Mutating a nanobody against a prophage protein

The site on this prophage protein posed a problem of mixed chemistry. Its mostly helical surface interspersed acidic side chains, serines and histidines with nonpolar residues, so a binder had to cover the greasy parts without stripping water from polar groups and leaving them unpaired.

Target sequence: MRQVPFEVLMHAENALSESEGAYEVLSMWLDSIPESEEFHGEACKVSAIMSLLHKSIGELVKAREAYSEKRA

Starting binder, a nanobody (VHH) of 120 residues: QVQLVESGGGLVQAGGSLRLSCAASGFTLSNNAVGWYRQAPGKQRELVAAIIKLNFTFYADFVEGRFTISRGNAKNTVYLQMNSLSVEDTAVYYCATSERSSTILYPDYWGQGTQVTVSS

Predicted starting complex, target first:
Amino acid sequence: MRQVPFEVLMHAENALSESEGAYEVLSMWLDSIPESEEFHGEACKVSAIMSLLHKSIGELVKAREAYSEKRA
Amino acid sequence: QVQLVESGGGLVQAGGSLRLSCAASGFTLSNNAVGWYRQAPGKQRELVAAIIKLNFTFYADFVEGRFTISRGNAKNTVYLQMNSLSVEDTAVYYCATSERSSTILYPDYWGQGTQVTVSS
Repeated sequence: MRQVPFEVLMHAENALSESEGAYEVLSMWLDSIPESEEFHGEACKVSAIMSLLHKSIGELVKAREAYSEKRA
Repeated sequence: QVQLVESGGGLVQAGGSLRLSCAASGFTLSNNAVGWYRQAPGKQRELVAAIIKLNFTFYADFVEGRFTISRGNAKNTVYLQMNSLSVEDTAVYYCATSERSSTILYPDYWGQGTQVTVSS
């Protein structure tokens, strides 16, 4: 049976924290973009990056949950 | 003061459809990020779909095109159209919103939830 070292969880937790921080910065960026045709393209690009990052955050959360369930 | 009320849940056969509604009071949803989350027994709450500023939308991978989030014309209602439901979709579904228009990562307000049960 494979063991999952605690340091693996710590690295995953660090990645999650940094990714959530990046997501918050992108959300602040999106909030600052004017709601106009001129800036719509910029808003689309930021939103696309947010979508990809949100998926990565979801995978990290699943990894943390899987670690906790194995220990329980 | 701020209340979110989910409705539209219930029992449905596999392959069926449901439309969930989230109605807000004390808060205007039209410009704010709104997300639908779900929680099955023994599992963590997980994002299903979100709609943010300029009506950009996000969906969890497990949605696979089956669900659609949208805003109502009245500004204070958000919907989740759920099609091709399976047993794995059984959960309590929550509506949540943020004071900021572009993020749902840390929702400020949550509804009570509505139960969705999919039978085979």

All structures and effects on binding described here were computed, and none was measured in a laboratory. Each round mutated the incumbent, the best design up to that point. Mutations always refer to the binder, and numbering runs sequentially along each chain rather than by an antibody scheme.

Round 1 made L54D and F58T in CDR2 of the starting design, which had no reliable pose from which to read contacts. Predicted binding was weaker, and both mutations were dropped. The variant could not be placed reliably either, so contacts did not explain the cost of these more polar side chains.

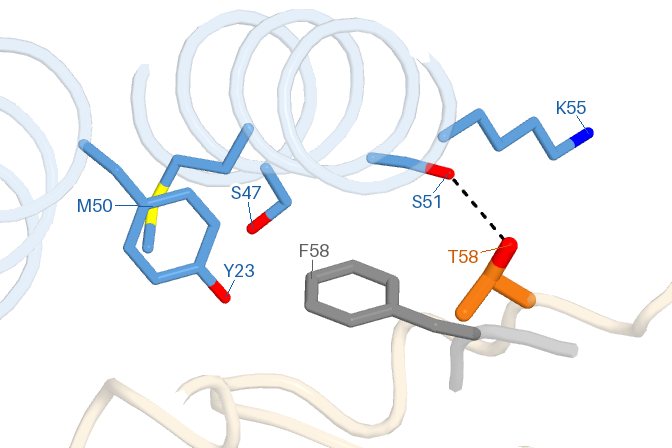
F58T near target S47, M50 and S51, with the old side chain in gray, the new one in orange and target residues in blue. Only one of the repeated predictions is pictured each time, with dashes for its possible hydrogen bonds; the text follows the consensus of the predictions, so the two can differ.

Round 2 tried L54M in CDR2 and T103S in CDR3, again on the unplaced starting design. The result was a better predicted binder and became the incumbent. A defined pose emerged, with M54 against target I33, E35 and A43, and S103 hydrogen-bonded to target E24. Flexible methionine may have suited this junction of loop and helix, but the credit could not be divided between the mutations.

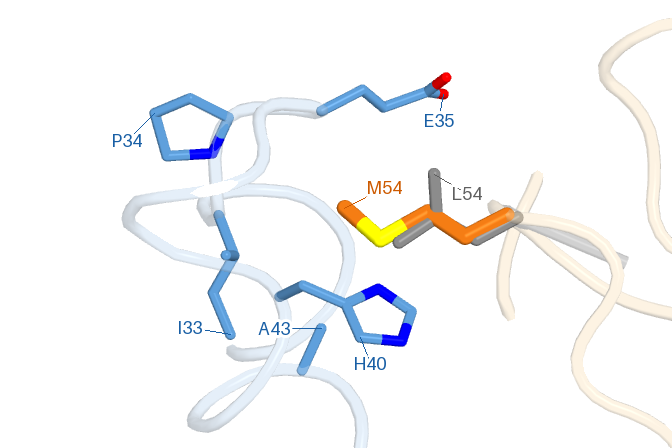
L54M beside target I33, E35 and A43.

Round 3 combined R100N and Y106K in CDR3. R100 had formed salt bridges with target E24 and D31 and a hydrogen bond to target S27, while Y106 had hydrogen-bonded to target E20. Predicted binding was essentially unchanged, and the incumbent stayed. N100 only grazed target D31, and K106 found no steady partner. Binder D61 also lost its packing against target K55, but new contacts from binder I104 to target H54 and binder L105 to target E24 may have compensated.

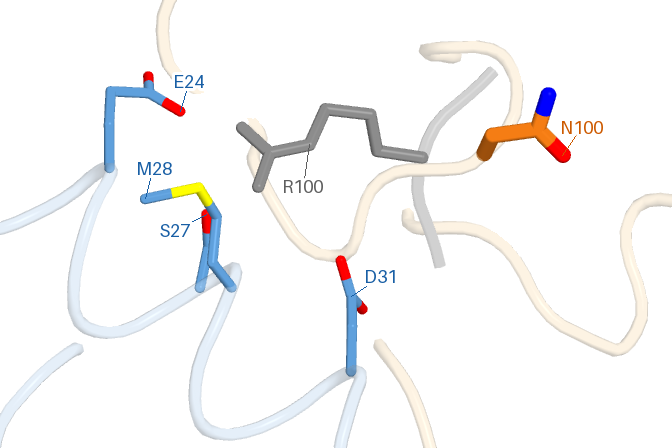
R100N with target E24, S27 and D31.

Round 4 introduced F56N in CDR2 and S101G in CDR3. F56 had rested on target H40, A43, C44 and S47, and S101 had hydrogen-bonded to target D31. The pair was predicted to diminish binding and was discarded. No dependable pose remained. A small amide was plausibly a poor cover for the patch under the ring, though glycine could also have loosened CDR3.

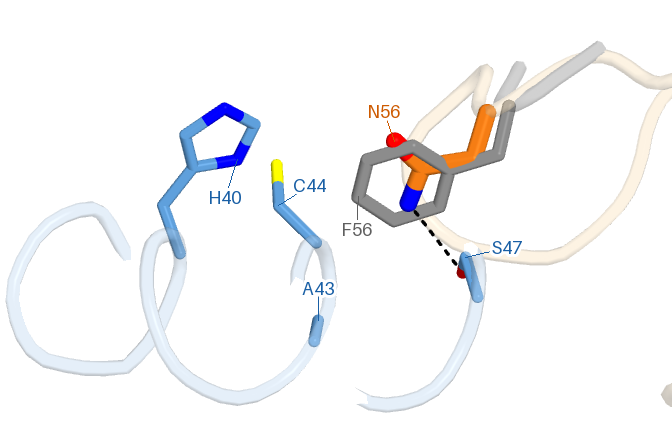
F56N facing target H40, A43, C44 and S47.

Round 5 made K53R and F56L in CDR2. K53 had hydrogen-bonded to the backbone of target L30, D31 and I33 and leaned on target L30 and E35, while F56 covered the patch around target C44. Predicted binding was stronger, and both mutations were carried forward. R53 kept the backbone bonds to target L30 and I33 and lay against target D31. L56 retained target A43, C44 and S47, exchanging target H40 for L30. Arginine's spread of hydrogen-bond donors may have suited the backbone carbonyls while leucine kept the patch covered, but neither change was tested alone.

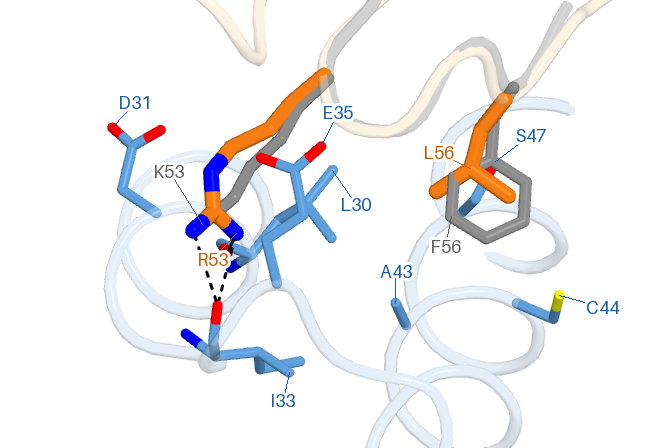
K53R and F56L among target L30, D31, I33, A43, C44 and S47.

Round 6 tested F58L, replacing a CDR2 ring that lay across target S47, M50 and S51. This gave a poorer predicted binder, so F58 stayed. L58 touched only target S51, suggesting that the shorter, branched side chain reached too little of the helix.

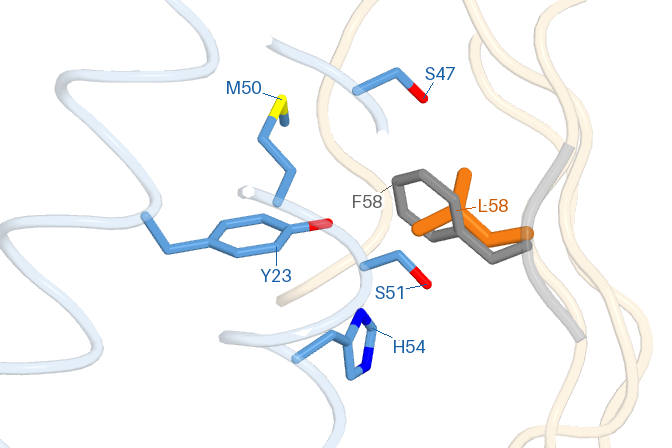
F58L opposite target S47, M50 and S51.

Round 7 paired S103G with L105K in CDR3. S103 had hydrogen-bonded to target E24, and L105 had nestled among target E20, Y23, H54 and I57. Predicted binding was much weaker, and the variant, which lacked a credible pose, was set aside. Burying a charge against tyrosine and isoleucine was a likely cost, although the loss of the serine hydroxyl may also have mattered.

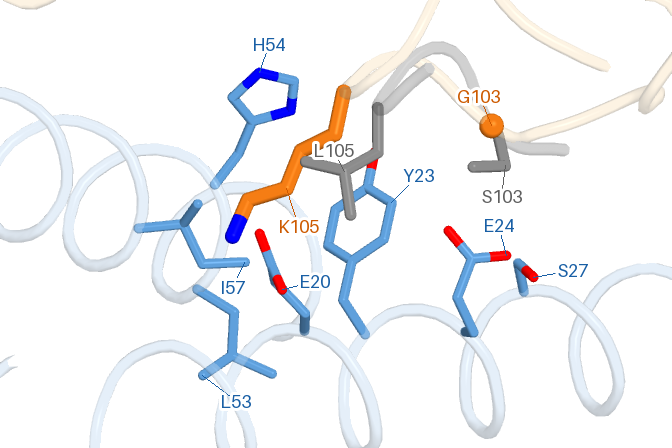
L105K and S103G overlaid on the earlier design's pose, near target E20, Y23, E24, H54 and I57.

Round 8 made F58M and Y59W in CDR2. F58 had spanned target S47, M50 and S51, whereas Y59 had only brushed target K55. Predicted binding held about level, and neither mutation was adopted. M58 reached target M50 and S51, and W59 merely skimmed target S51 and K55. Methionine's length apparently let it stand in for much of the ring, while position 59 stayed peripheral.

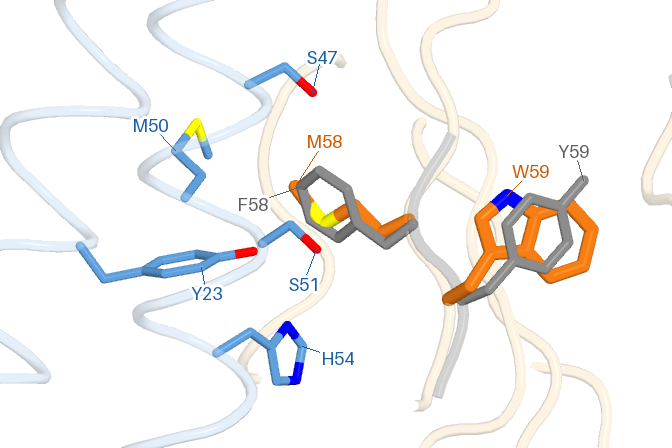
F58M and Y59W near target S47, M50, S51 and H54.

Round 9 tested R53G, removing the CDR2 side chain that bonded to the backbone of target L30 and I33 and rested on target D31. The mutation was predicted to diminish binding greatly and was rejected. The binder no longer had a settled placement. This single change showed that the predictions depended on position 53, probably through those hydrogen bonds, with added loop flexibility a possible further cost.

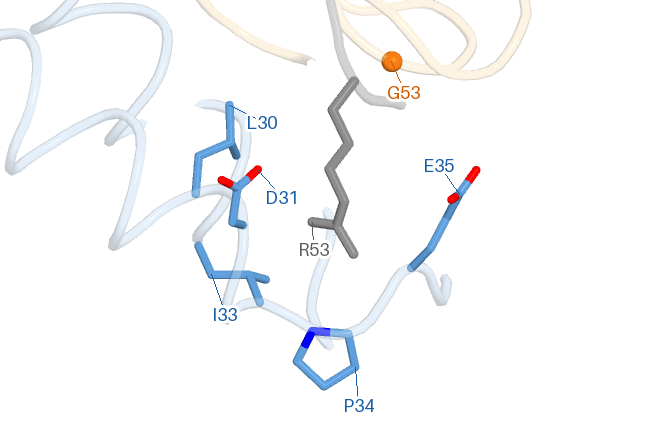
R53G overlaid on the earlier design's pose, beside target L30, D31 and I33.

Round 10 combined I52L and R53W in CDR2. I52 had touched target L30, next to the backbone held by binder R53. The variant was a far poorer predicted binder and was not kept. Its pose was uncertain. Tryptophan offered bulk without arginine's charge or array of donors, which may explain the result, though the altered branching at position 52 could have contributed.

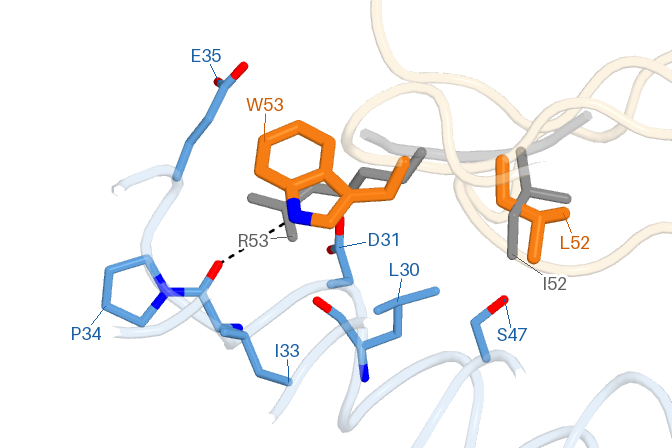
R53W and I52L with target L30, D31, I33 and S47.

Round 11 introduced L56R in CDR2 and S101N in CDR3. L56 had covered target L30, A43, C44 and S47, and S101 had bonded to target D31. Predicted binding weakened sharply, leaving the incumbent in place. No trustworthy pose was found. As in round 4, a polar residue seemed ill suited to this largely nonpolar patch, but both rounds also changed position 101.

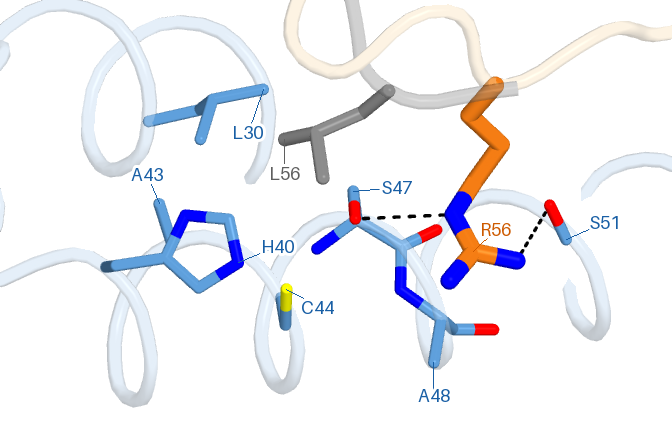
L56R facing target L30, A43, C44 and S47.

Round 12 tested F58Y, adding a hydroxyl to the CDR2 ring on target S47, M50 and S51. It was predicted to boost binding, and the variant became the incumbent. Y58 hydrogen-bonded to target Y23 and H54 and lay against target S51 and H54. Elsewhere, binder I52 gained contact with target M50, binder R53 packed against target L30, and the backbone of binder I104 bonded to target Y23, while binder S101 lost its bond to target D31. The hydroxyl probably helped by pairing with polar groups at the edge of the ring's seat.

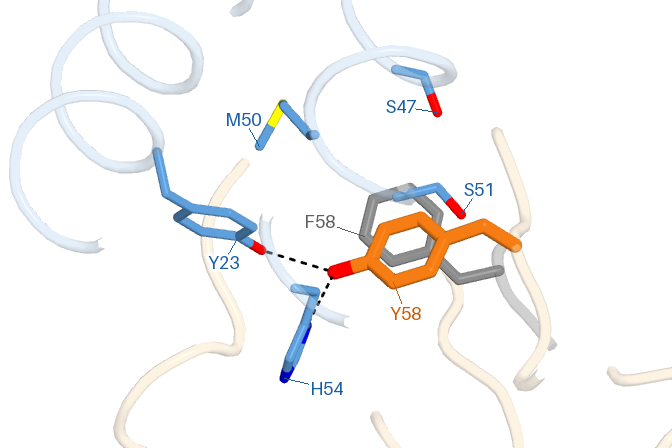
F58Y with target Y23, M50, S51 and H54.

Round 13 made Y58W in CDR2 and L105V in CDR3. Y58 had bonded to target Y23 and H54, both also touched by binder L105 along with target E20 and I57. Predicted binding was far weaker, and the pair was dropped. W58 nevertheless packed against target Y23, M50, S51 and H54 and hydrogen-bonded to target S47, while V105 lost only target E20. Binder I52 left target L30, and framework residues Q44 and E46 lost target E65 and K62, respectively. The larger ring or the shorter valine may have shifted the whole binder, on top of the loss of tyrosine's hydrogen bonds.

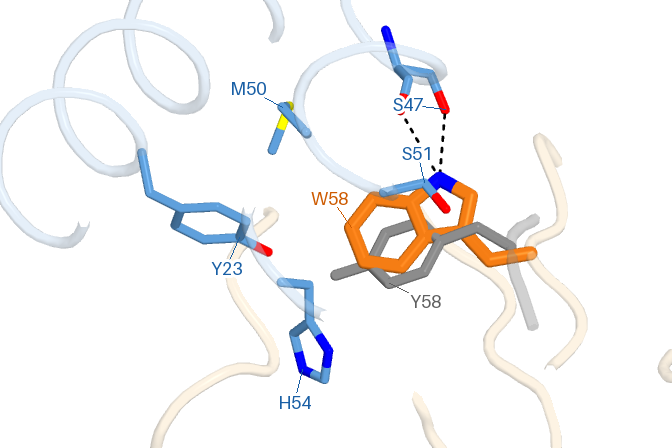
Y58W among target Y23, S47, M50, S51 and H54.

Round 14 paired I104L with L105Y in CDR3. The backbone of I104 had bonded to target Y23, and L105 had sat among target E20, Y23, H54 and I57. This produced a much poorer predicted binder, which had no clear pose and was discarded. Because leucine could in principle make the same backbone bond, crowding by tyrosine seemed the likelier cause, though it was not isolated.

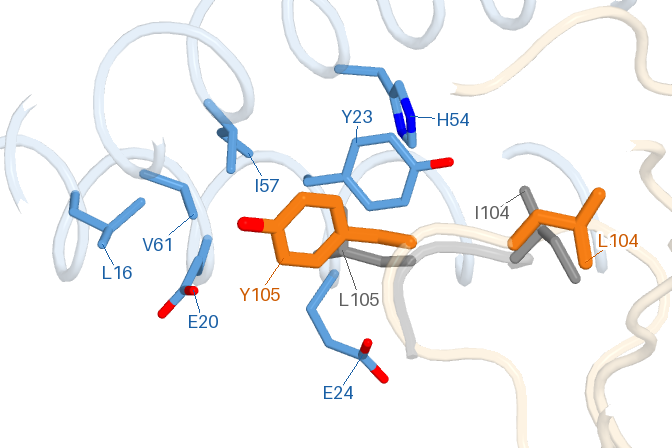
L105Y and I104L near target E20, Y23, H54 and I57.

Round 15 combined R53Y in CDR2 with S102T in CDR3. R53 had held the backbone of target L30 and I33, and S102 had lain against target S27 and L30 while bonding to target D31. The mutations were predicted to diminish binding severely and were not retained. The complex could not be modelled with confidence. Tyrosine probably could not reproduce arginine's bonds, and threonine's extra methyl may have crowded the helix.

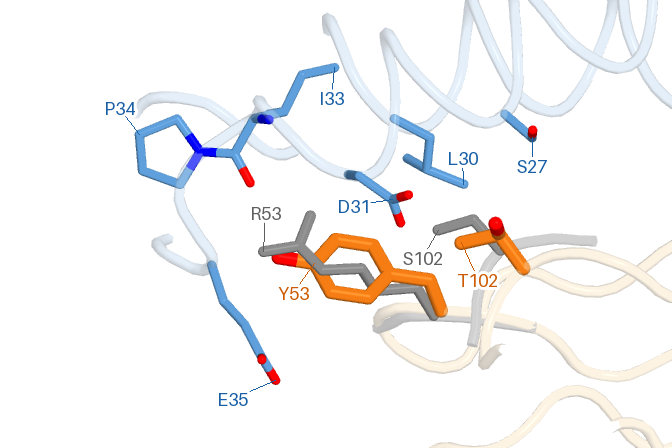
S102T and R53Y overlaid on the earlier design's pose, with target S27, L30, D31 and I33.

Round 16 made L56F in CDR2 and S102G in CDR3. L56 had touched target A43, C44 and S47, and S102 had engaged target S27, L30 and D31. Predicted binding was much weaker, with no convincing pose, and the incumbent stood. Phenylalanine at position 56 had been compatible with a defined pose earlier, so suspicion fell on losing the serine, although the ring may have fitted this incumbent less well.

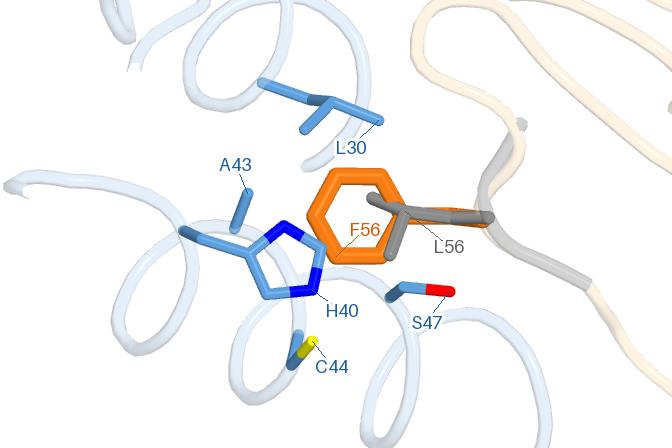
L56F overlaid on the earlier design's pose, beside target A43, C44 and S47.

The best design overall came from round 12 and carried K53R, L54M, F56L, F58Y and T103S. It was a far better predicted binder than the start, with a moderately confident modelled interface.

Final sequence: QVQLVESGGGLVQAGGSLRLSCAASGFTLSNNAVGWYRQAPGKQRELVAAIIRMNLTYYADFVEGRFTISRGNAKNTVYLQMNSLSVEDTAVYYCATSERSSSILYPDYWGQGTQVTVSS

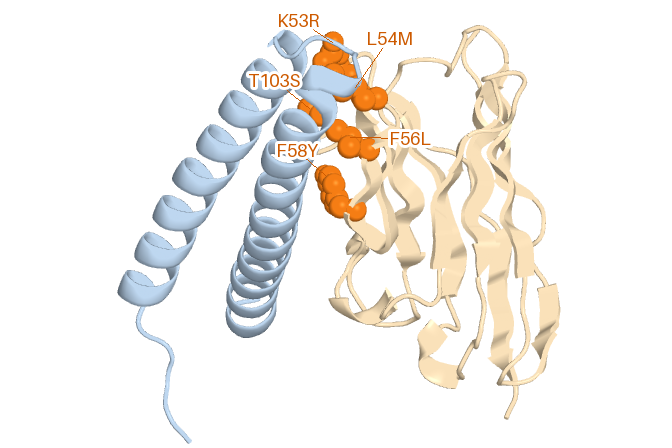
The whole final complex, with the target in pale blue, the binder in pale orange and side chains that differ from the start as orange spheres.

The predictions favored modestly sized nonpolar side chains flanked by well-placed hydrogen bonds. Single mutations gave the clearest support to binder R53, reaching the backbone of target L30 and I33, and binder Y58, pairing with target Y23 and H54. Paired mutations suggested methionine at binder position 54 beside target I33, leucine at 56 over target A43 and C44, leucine at 105 against target Y23 and I57, and serines at 102 and 103 facing target D31 and E24. The polar contacts of binder R100 and Y106 appeared replaceable, and the framework contacts were never tested directly. The changes to avoid, as far as these predictions could separate them, were glycine or aromatics at 53, polar or charged residues at 56, leucine and possibly tryptophan at 58, and departures from serine at 102 or leucine at 105.